Shaping a nanobody for BauB

How can a binder grip a surface where greasy, polar and charged groups lie side by side? This site on BauB, a beta-alanine degradation protein from Pseudomonas aeruginosa, is mostly beta strand, mixing valines and a proline with acids, a lysine, histidines and a tryptophan. The structures and binding effects described here are all computed predictions, not measurements.

Target sequence: MSGRPQAVPTVQVDNAEVIVTEWRFAPGAETGRHRHGHDYVVVPLTDGTLLLETPEGDRHAPLVAGQAYFRKAGVEHNVINASAHEVVFVETEIK

Starting nanobody: QVQLVESGGGLVQPGGSLRLSCVASGFTLSSSTNFYMGWFRQAPGKEREGLSRITSNNPPVTSYSDSVKGRFTISRDNAKNTVYLQMNSLKPEDTAVYYCARGDIGPGSSIEWNYWGQGTQVTVSS

In silico complex, binder last:
């Protein structure tokens, strides 16, 4: 196991069409490596910087509060809060 | 250690009602850790079927399978550390062993159903 704190999920919507989850990351917190089974939209609630660990290598991605983005199913990564402050985003998975 | 104990099963006529209870020990339903409690059933010769789930957060989020939506209601009583399944308008095809389970939310919003009760039999027969 890594020594990083774990990101905290809070489910907001769970129905036939979508699952909406808030993800809260203390500084340095991580999700753990995972693969997305659904297309999804992310809406940052805070600014910040993510470190994405992927099979193709590591990269940093900025988060801008209120600036949503879309990703296709099949993304595989570990998501880490690379900021010195708490990062929060809302993830909507489209079934 | 985590334990889940179901009760409230039995014999009931078609159209009747039952309320199942699931008493949790070893953790609290109102903990700060976000997870699901769920109800499943398994009829002889069939695969286990998920029926309903409820989150640990407040207000809770609930979800139902199409097979029970509108007839079954999941709820919880945090003071009694108990999850309920109210089953109305019961049909012979609802005959099964009913299980309570806890599912932890993992990466990618996956649900890992790692804790199960022993089950309680529900029989719907005329």
């Amino acid at each position: 196991m890594s020594g990083r704190p774990q990101a905290v999920p809070t489910v907001q919507v769970d129905n036939a069409e979508v699952i909406v989850t808030e993800w809260r990351f203390a500084p340095g917190a991580e999700t753990g490596r995972h693969r997305h089974g659904h297309d999804y939209v992310v809406v940052p609630l805070t600014d910040g910087t993510l470190l994405l660990e992927t099979p193709e290598g590591d990269r940093h991605a900025p988060l801008v509060a209120g600036q949503a983005y879309f990703r296709k199913a099949g993304v595989e990564h570990n998501v880490i809060n690379a900021s010195a402050h708490e990062v929060v985003f809302v993830e909507t998975e489209i079934k | 250690q985590v334990q889940l104990v179901e009760s409230g099963g039995g014999l009931v006529q078609p159209g009747g009602s039952l309320r199942l209870s699931c008493v949790a020990s070893g953790f609290t339903l109102s903990s700060s850790t976000n997870f699901y409690m769920g109800w499943f059933r398994q009829a002889p010769g069939k695969e286990r079927e998920g029926l309903s789930r409820i989150t640990s957060n407040n207000p809770p989020v609930t979800s139902y399978s199409d097979s029970v939506k509108g007839r079954f209601t999941i709820s919880r009583d945090n003071a009694k550390n108990t999850v309920y399944l109210q089953m109305n308008s019961l049909k012979p095809e609802d005959t099964a062993v009913y299980y309570c389970a806890r599912g932890d939310i993992g990466p990618g919003s996956s649900i890992e159903w790692n804790y199960w009760g022993q089950g309680t039999q529900v029989t719907v027969s005329s």

Numbering is sequential along each chain, and residues belong to the nanobody unless marked as the target's. Each candidate is made from the template, the best design so far. CDR1, CDR2 and CDR3 are the binding loops.

Problem: G108 in CDR3 only grazes target W23, H34 and E93. What does G108→H do?

Solution: The mutation is computed to be neutral, so the template stays. Histidine hydrogen-bonds to target H34 and H36 and the backbone of target R35 and H36. Packing on target P9 and D14 is lost elsewhere, perhaps offsetting the gain.

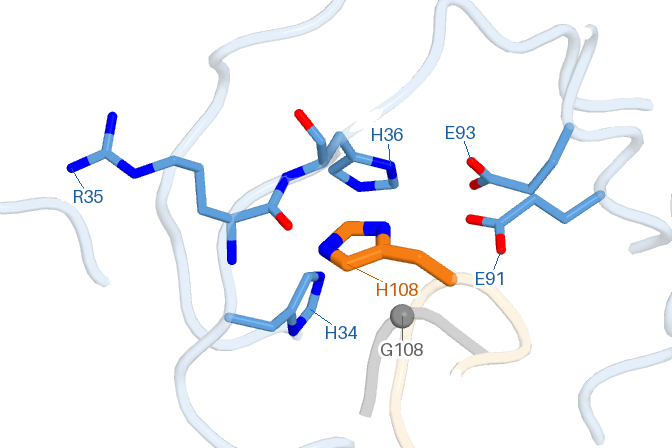
G108→H near target H34, R35 and H36, with the old side chain gray, the new one orange and target residues blue. Throughout, dashed lines are the polar contacts of just the one model drawn; a bond that most other predictions lack is treated as absent in the text.

Problem: N34 in CDR1 rests on target P9 and hydrogen-bonds to its backbone. How does N34→L fare?

Solution: It is computed to be strongly unfavorable, with no reliable binding arrangement. Leucine's side chain cannot hydrogen-bond and may crowd the target strand.

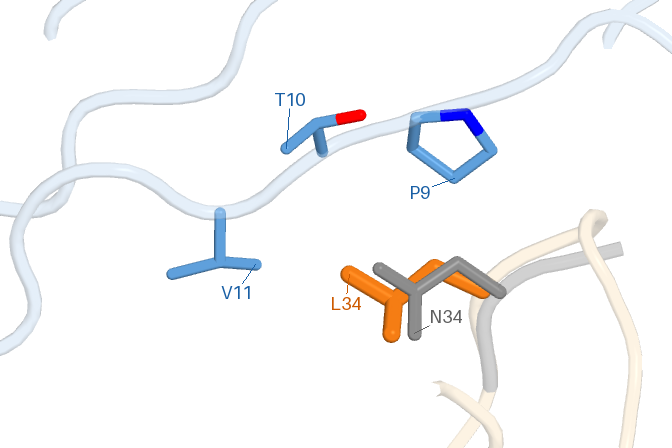
N34→L with target P9, T10 and V11.

Problem: N34 meets target P9, while P107 in CDR3 lies against target T31 and H34. What about N34→F + P107→Y?

Solution: The pair is computed to be very unfavorable, and its placement is uncertain. Bulk at 34 is a suspect, given the leucine result, but neither mutation is isolated.

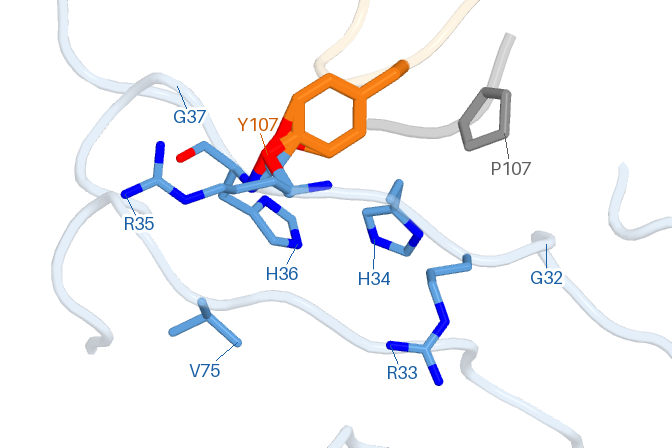
P107→Y with target H34, R35 and H36.

Problem: R53 in CDR2 forms a salt bridge with target D14 but sits near the like charge of target K95. What follows from R53→N?

Solution: The computed effect is strongly unfavorable, and no convincing complex emerges. The salt bridge probably matters more than relief from repulsion.

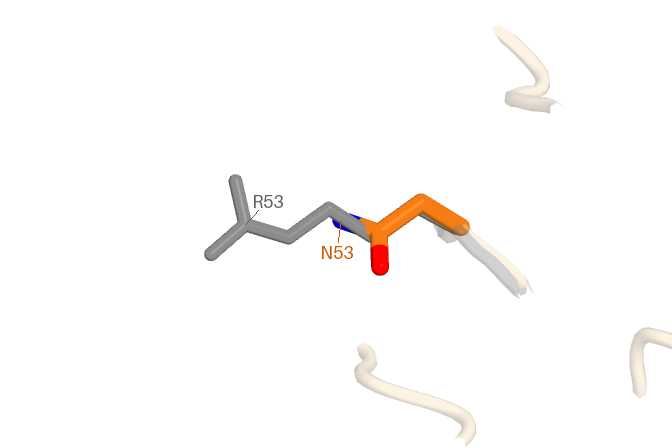
Close-up of R53→N.

Problem: In CDR3, G103 has no steady contact and P107 touches target T31 and H34. How does G103→R + P107→Y compare?

Solution: This candidate is computed to be about level with the template and is not kept. R103 finds no steady partner. Y107 hydrogen-bonds to target W23 and E91 and packs broadly around them, while S109 loses its hydrogen bond to target T21. Tyrosine thus seems tolerable here, adding suspicion to the earlier F34.

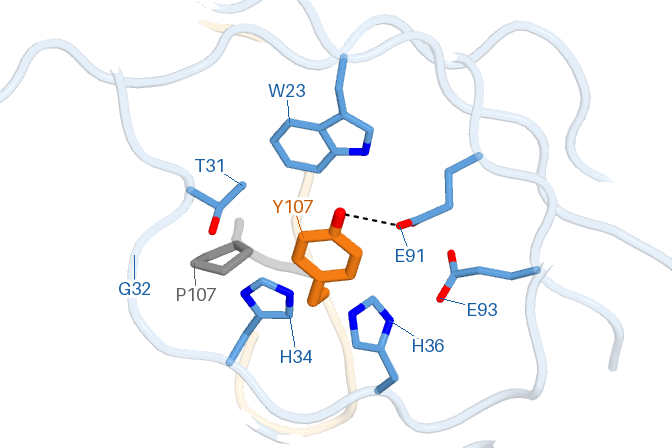
P107→Y with target W23, H34, H36 and E91.

Problem: V61 in CDR2 covers target V11, Q12 and D14, and I105 in CDR3 leans on target P9. What comes of V61→I + I105→L?

Solution: Together they are computed to be unfavorable, without a dependable pose. Both residues stay hydrophobic, so shape is the likelier cause.

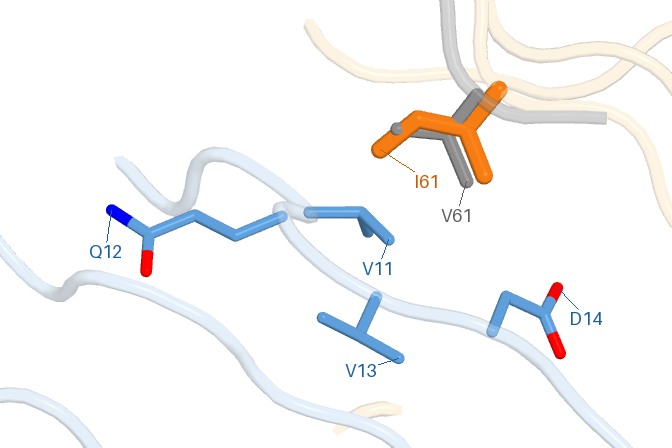
V61→I with target V11, Q12 and D14.

Problem: With V61 on target V11, Q12 and D14, and P107 on target T31 and H34, what does V61→L + P107→N bring?

Solution: It is computed to be highly unfavorable, and the contacts cannot be trusted. Leucine may fit the strand poorly, or asparagine may bury unpaired polar groups.

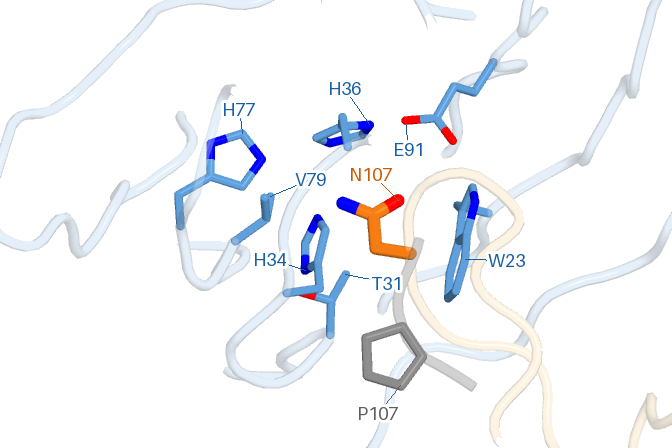
P107→N with target W23, T31 and H34.

Problem: Neither T33 in CDR1 nor I111 in CDR3 steadily touches the target. What is the effect of T33→N + I111→G?

Solution: The combination is computed to be strongly unfavorable, leaving the docking uncertain. Contacts do not explain this, though either original residue might support a loop's shape.

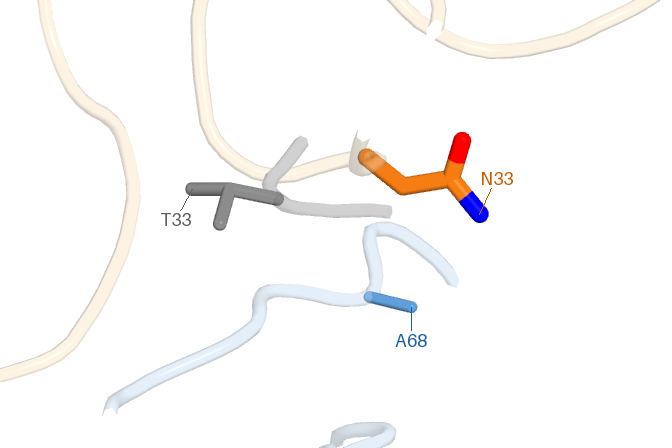
T33→N with target A68.

Problem: V61 contacts target V11, Q12 and D14, and P107 contacts target T31 and H34. How does V61→I + P107→G fare?

Solution: This pair is computed to be favorable and becomes the template. I61 keeps target V11 and Q12 but leaves target D14, while G107 only brushes target W23 and H34. N34 gains packing on target T10 and loses its hydrogen bond to target P9. Glycine may let CDR3 settle more comfortably, though this candidate alone cannot assign credit.

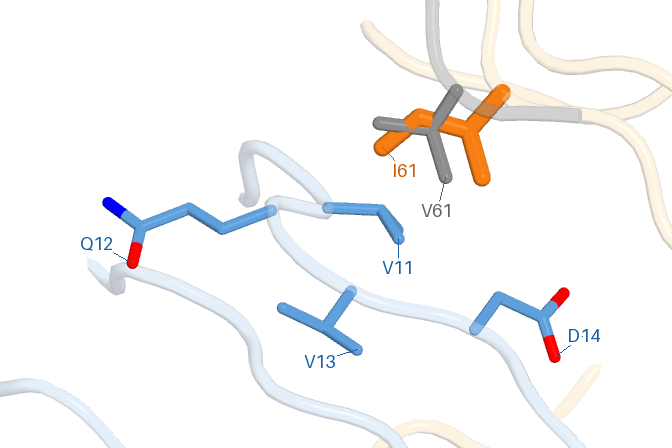
V61→I beside target V11, Q12, V13 and D14.

Problem: G107 now skims target W23 and H34. What happens with G107→P alone?

Solution: The reversal is computed to be unfavorable, so glycine stays. Proline presses against target W23, T31 and H34, and hydrogen bonds appear elsewhere, so contacts do not explain the decline. This isolates a benefit of glycine, plausibly a backbone shape that other residues adopt less easily.

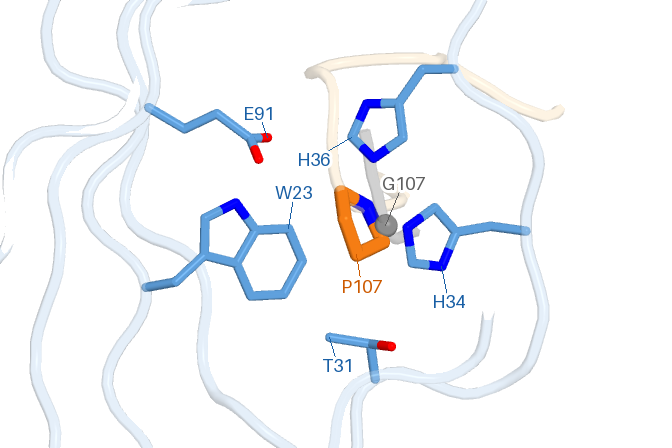
G107→P with target W23, T31 and H34.

Problem: I105 sits against target P9. What does I105→V change?

Solution: Its computed effect is neutral, and isoleucine remains. Valine touches target P9 and V11, and T33 pairs its backbone with target T10 and V11. Either beta-branched side chain seems to suit this nonpolar patch.

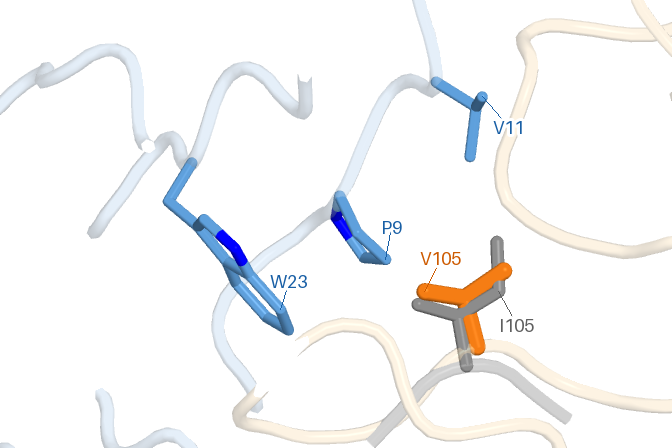
I105→V with target P9, V11 and W23.

Problem: R53 pairs with target D14, close to target K95. How does R53→W do?

Solution: Tryptophan is computed to be strongly unfavorable, with no credible pose. Small and large neutral replacements both fare badly, suggesting that arginine's charge and reach matter.

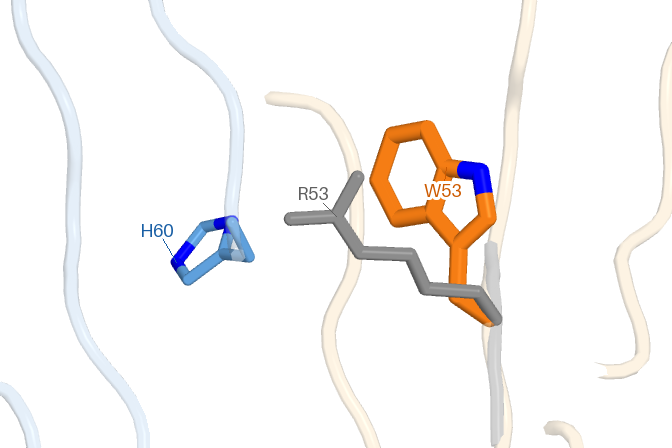
R53→W with target H60.

Problem: In this template, N34 touches target P9 and T10 and hydrogen-bonds to the backbone of target V11. What about N34→G?

Solution: Computed to be slightly favorable, it joins the template. G34 makes a backbone-to-backbone hydrogen bond with target P9. Having no side chain may ease a close approach that asparagine accommodates and leucine or phenylalanine obstructs.

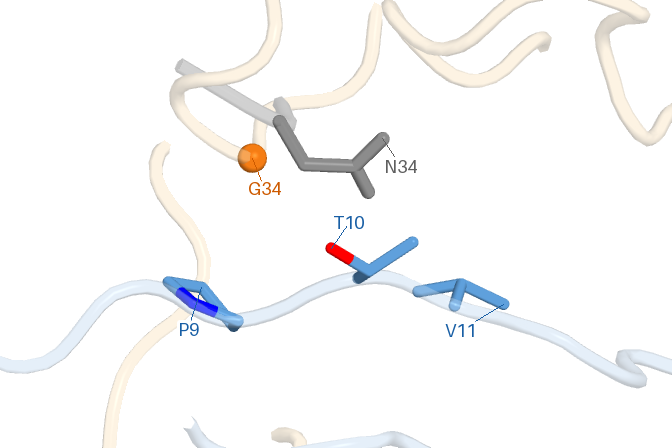
N34→G with target P9, T10 and V11.

Problem: N57 in CDR2 lies against target T10. What results from N57→Q?

Solution: The mutation is computed to make little difference and is not kept. The longer amide hydrogen-bonds to the backbone of target V11, but bonds from G34 to target P9 and S109 to target T21 disappear, apparently an even trade.

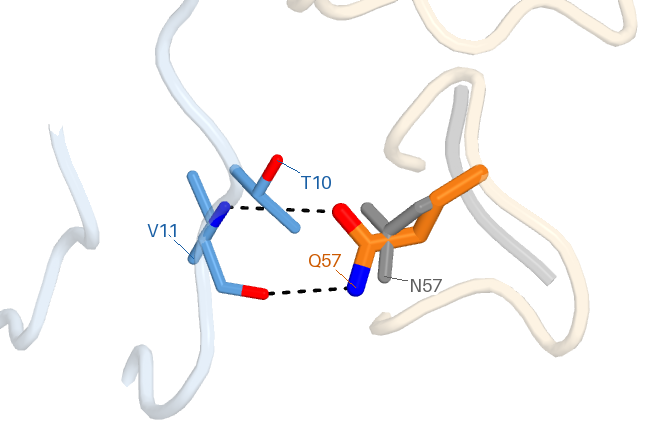
N57→Q with target T10 and V11.

Problem: I61 rests on target V11 and Q12. How does I61→V compare?

Solution: Valine is computed to be slightly favorable and is carried forward. It regains target D14, perhaps because the smaller side chain fits better. Elsewhere, S109 exchanges its bond to target T21 for packing on target E93, G34 loses its bond to target P9, and I105 leaves target W23.

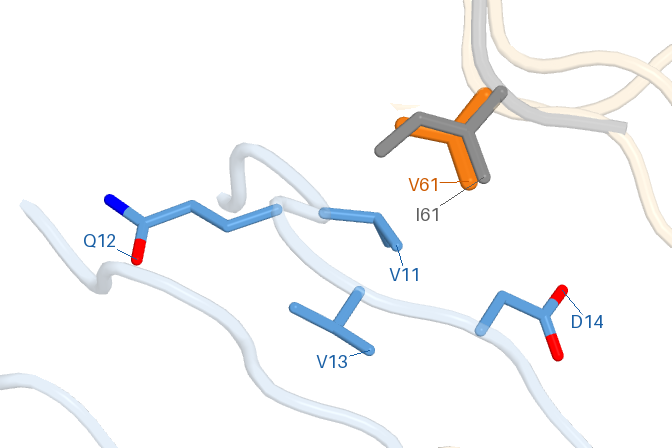
I61→V with target V11, Q12 and D14.

Problem: S32 in CDR1 lightly touches target V8 and P9, and G108 grazes target H34, H36, E91 and E93. What does S32→V + G108→H do?

Solution: The pair is computed to be strongly unfavorable. V32 still makes little contact. H108 hydrogen-bonds to target W23 and E91, but V61 leaves target V11 and S109 leaves target I19 and E93. Histidine may shift the binder, yet it is neutral alone in the starting design, so the cause remains open.

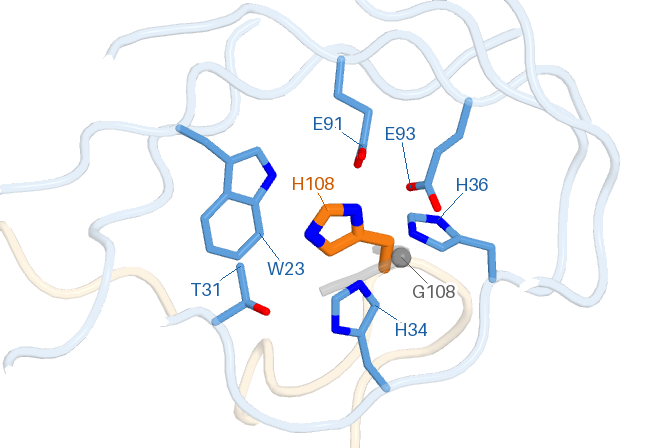
G108→H with target W23, H34, H36 and E91.

The best design overall carries N34→G + P107→G, with position 61 back at valine. It is computed to be far more favorable than the start, with moderate confidence in its predicted interface.

Final nanobody: QVQLVESGGGLVQPGGSLRLSCVASGFTLSSSTGFYMGWFRQAPGKEREGLSRITSNNPPVTSYSDSVKGRFTISRDNAKNTVYLQMNSLKPEDTAVYYCARGDIGGGSSIEWNYWGQGTQVTVSS

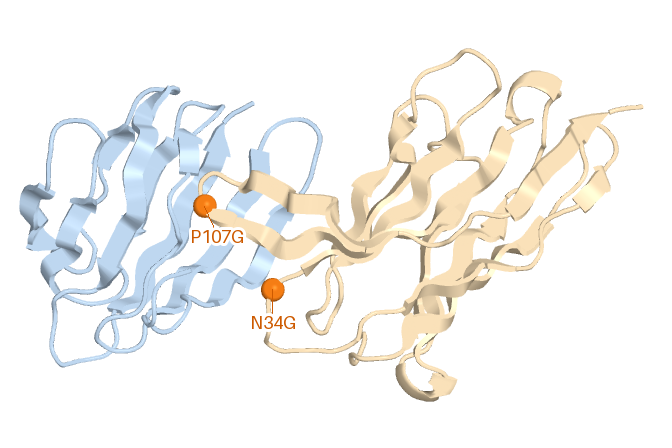
The final complex, with the target pale blue, the binder pale orange and the changed positions as orange spheres.

The predictions favor a binder anchored along the target strand from P9 to D14. Target D14 takes a salt bridge from the long, positive R53 and a hydrogen bond from Y36. The Y36 ring and the compact, beta-branched T55 and V61 cover target V11. An amide at 57 meets the same strand, isoleucine or valine at 105 covers target P9, and the small S109 lies against target I19 and E93.

They also favor glycine at 107 and, more mildly, at 34, while extra contacts around target W23, H34 and H36 bring no predicted gain. They argue against neutral replacements for R53 and bulky hydrophobic residues at 34. Paired mutations suggest caution with leucine at 61 or 105, and with changing T33 and I111 together, even though neither steadily touches the target.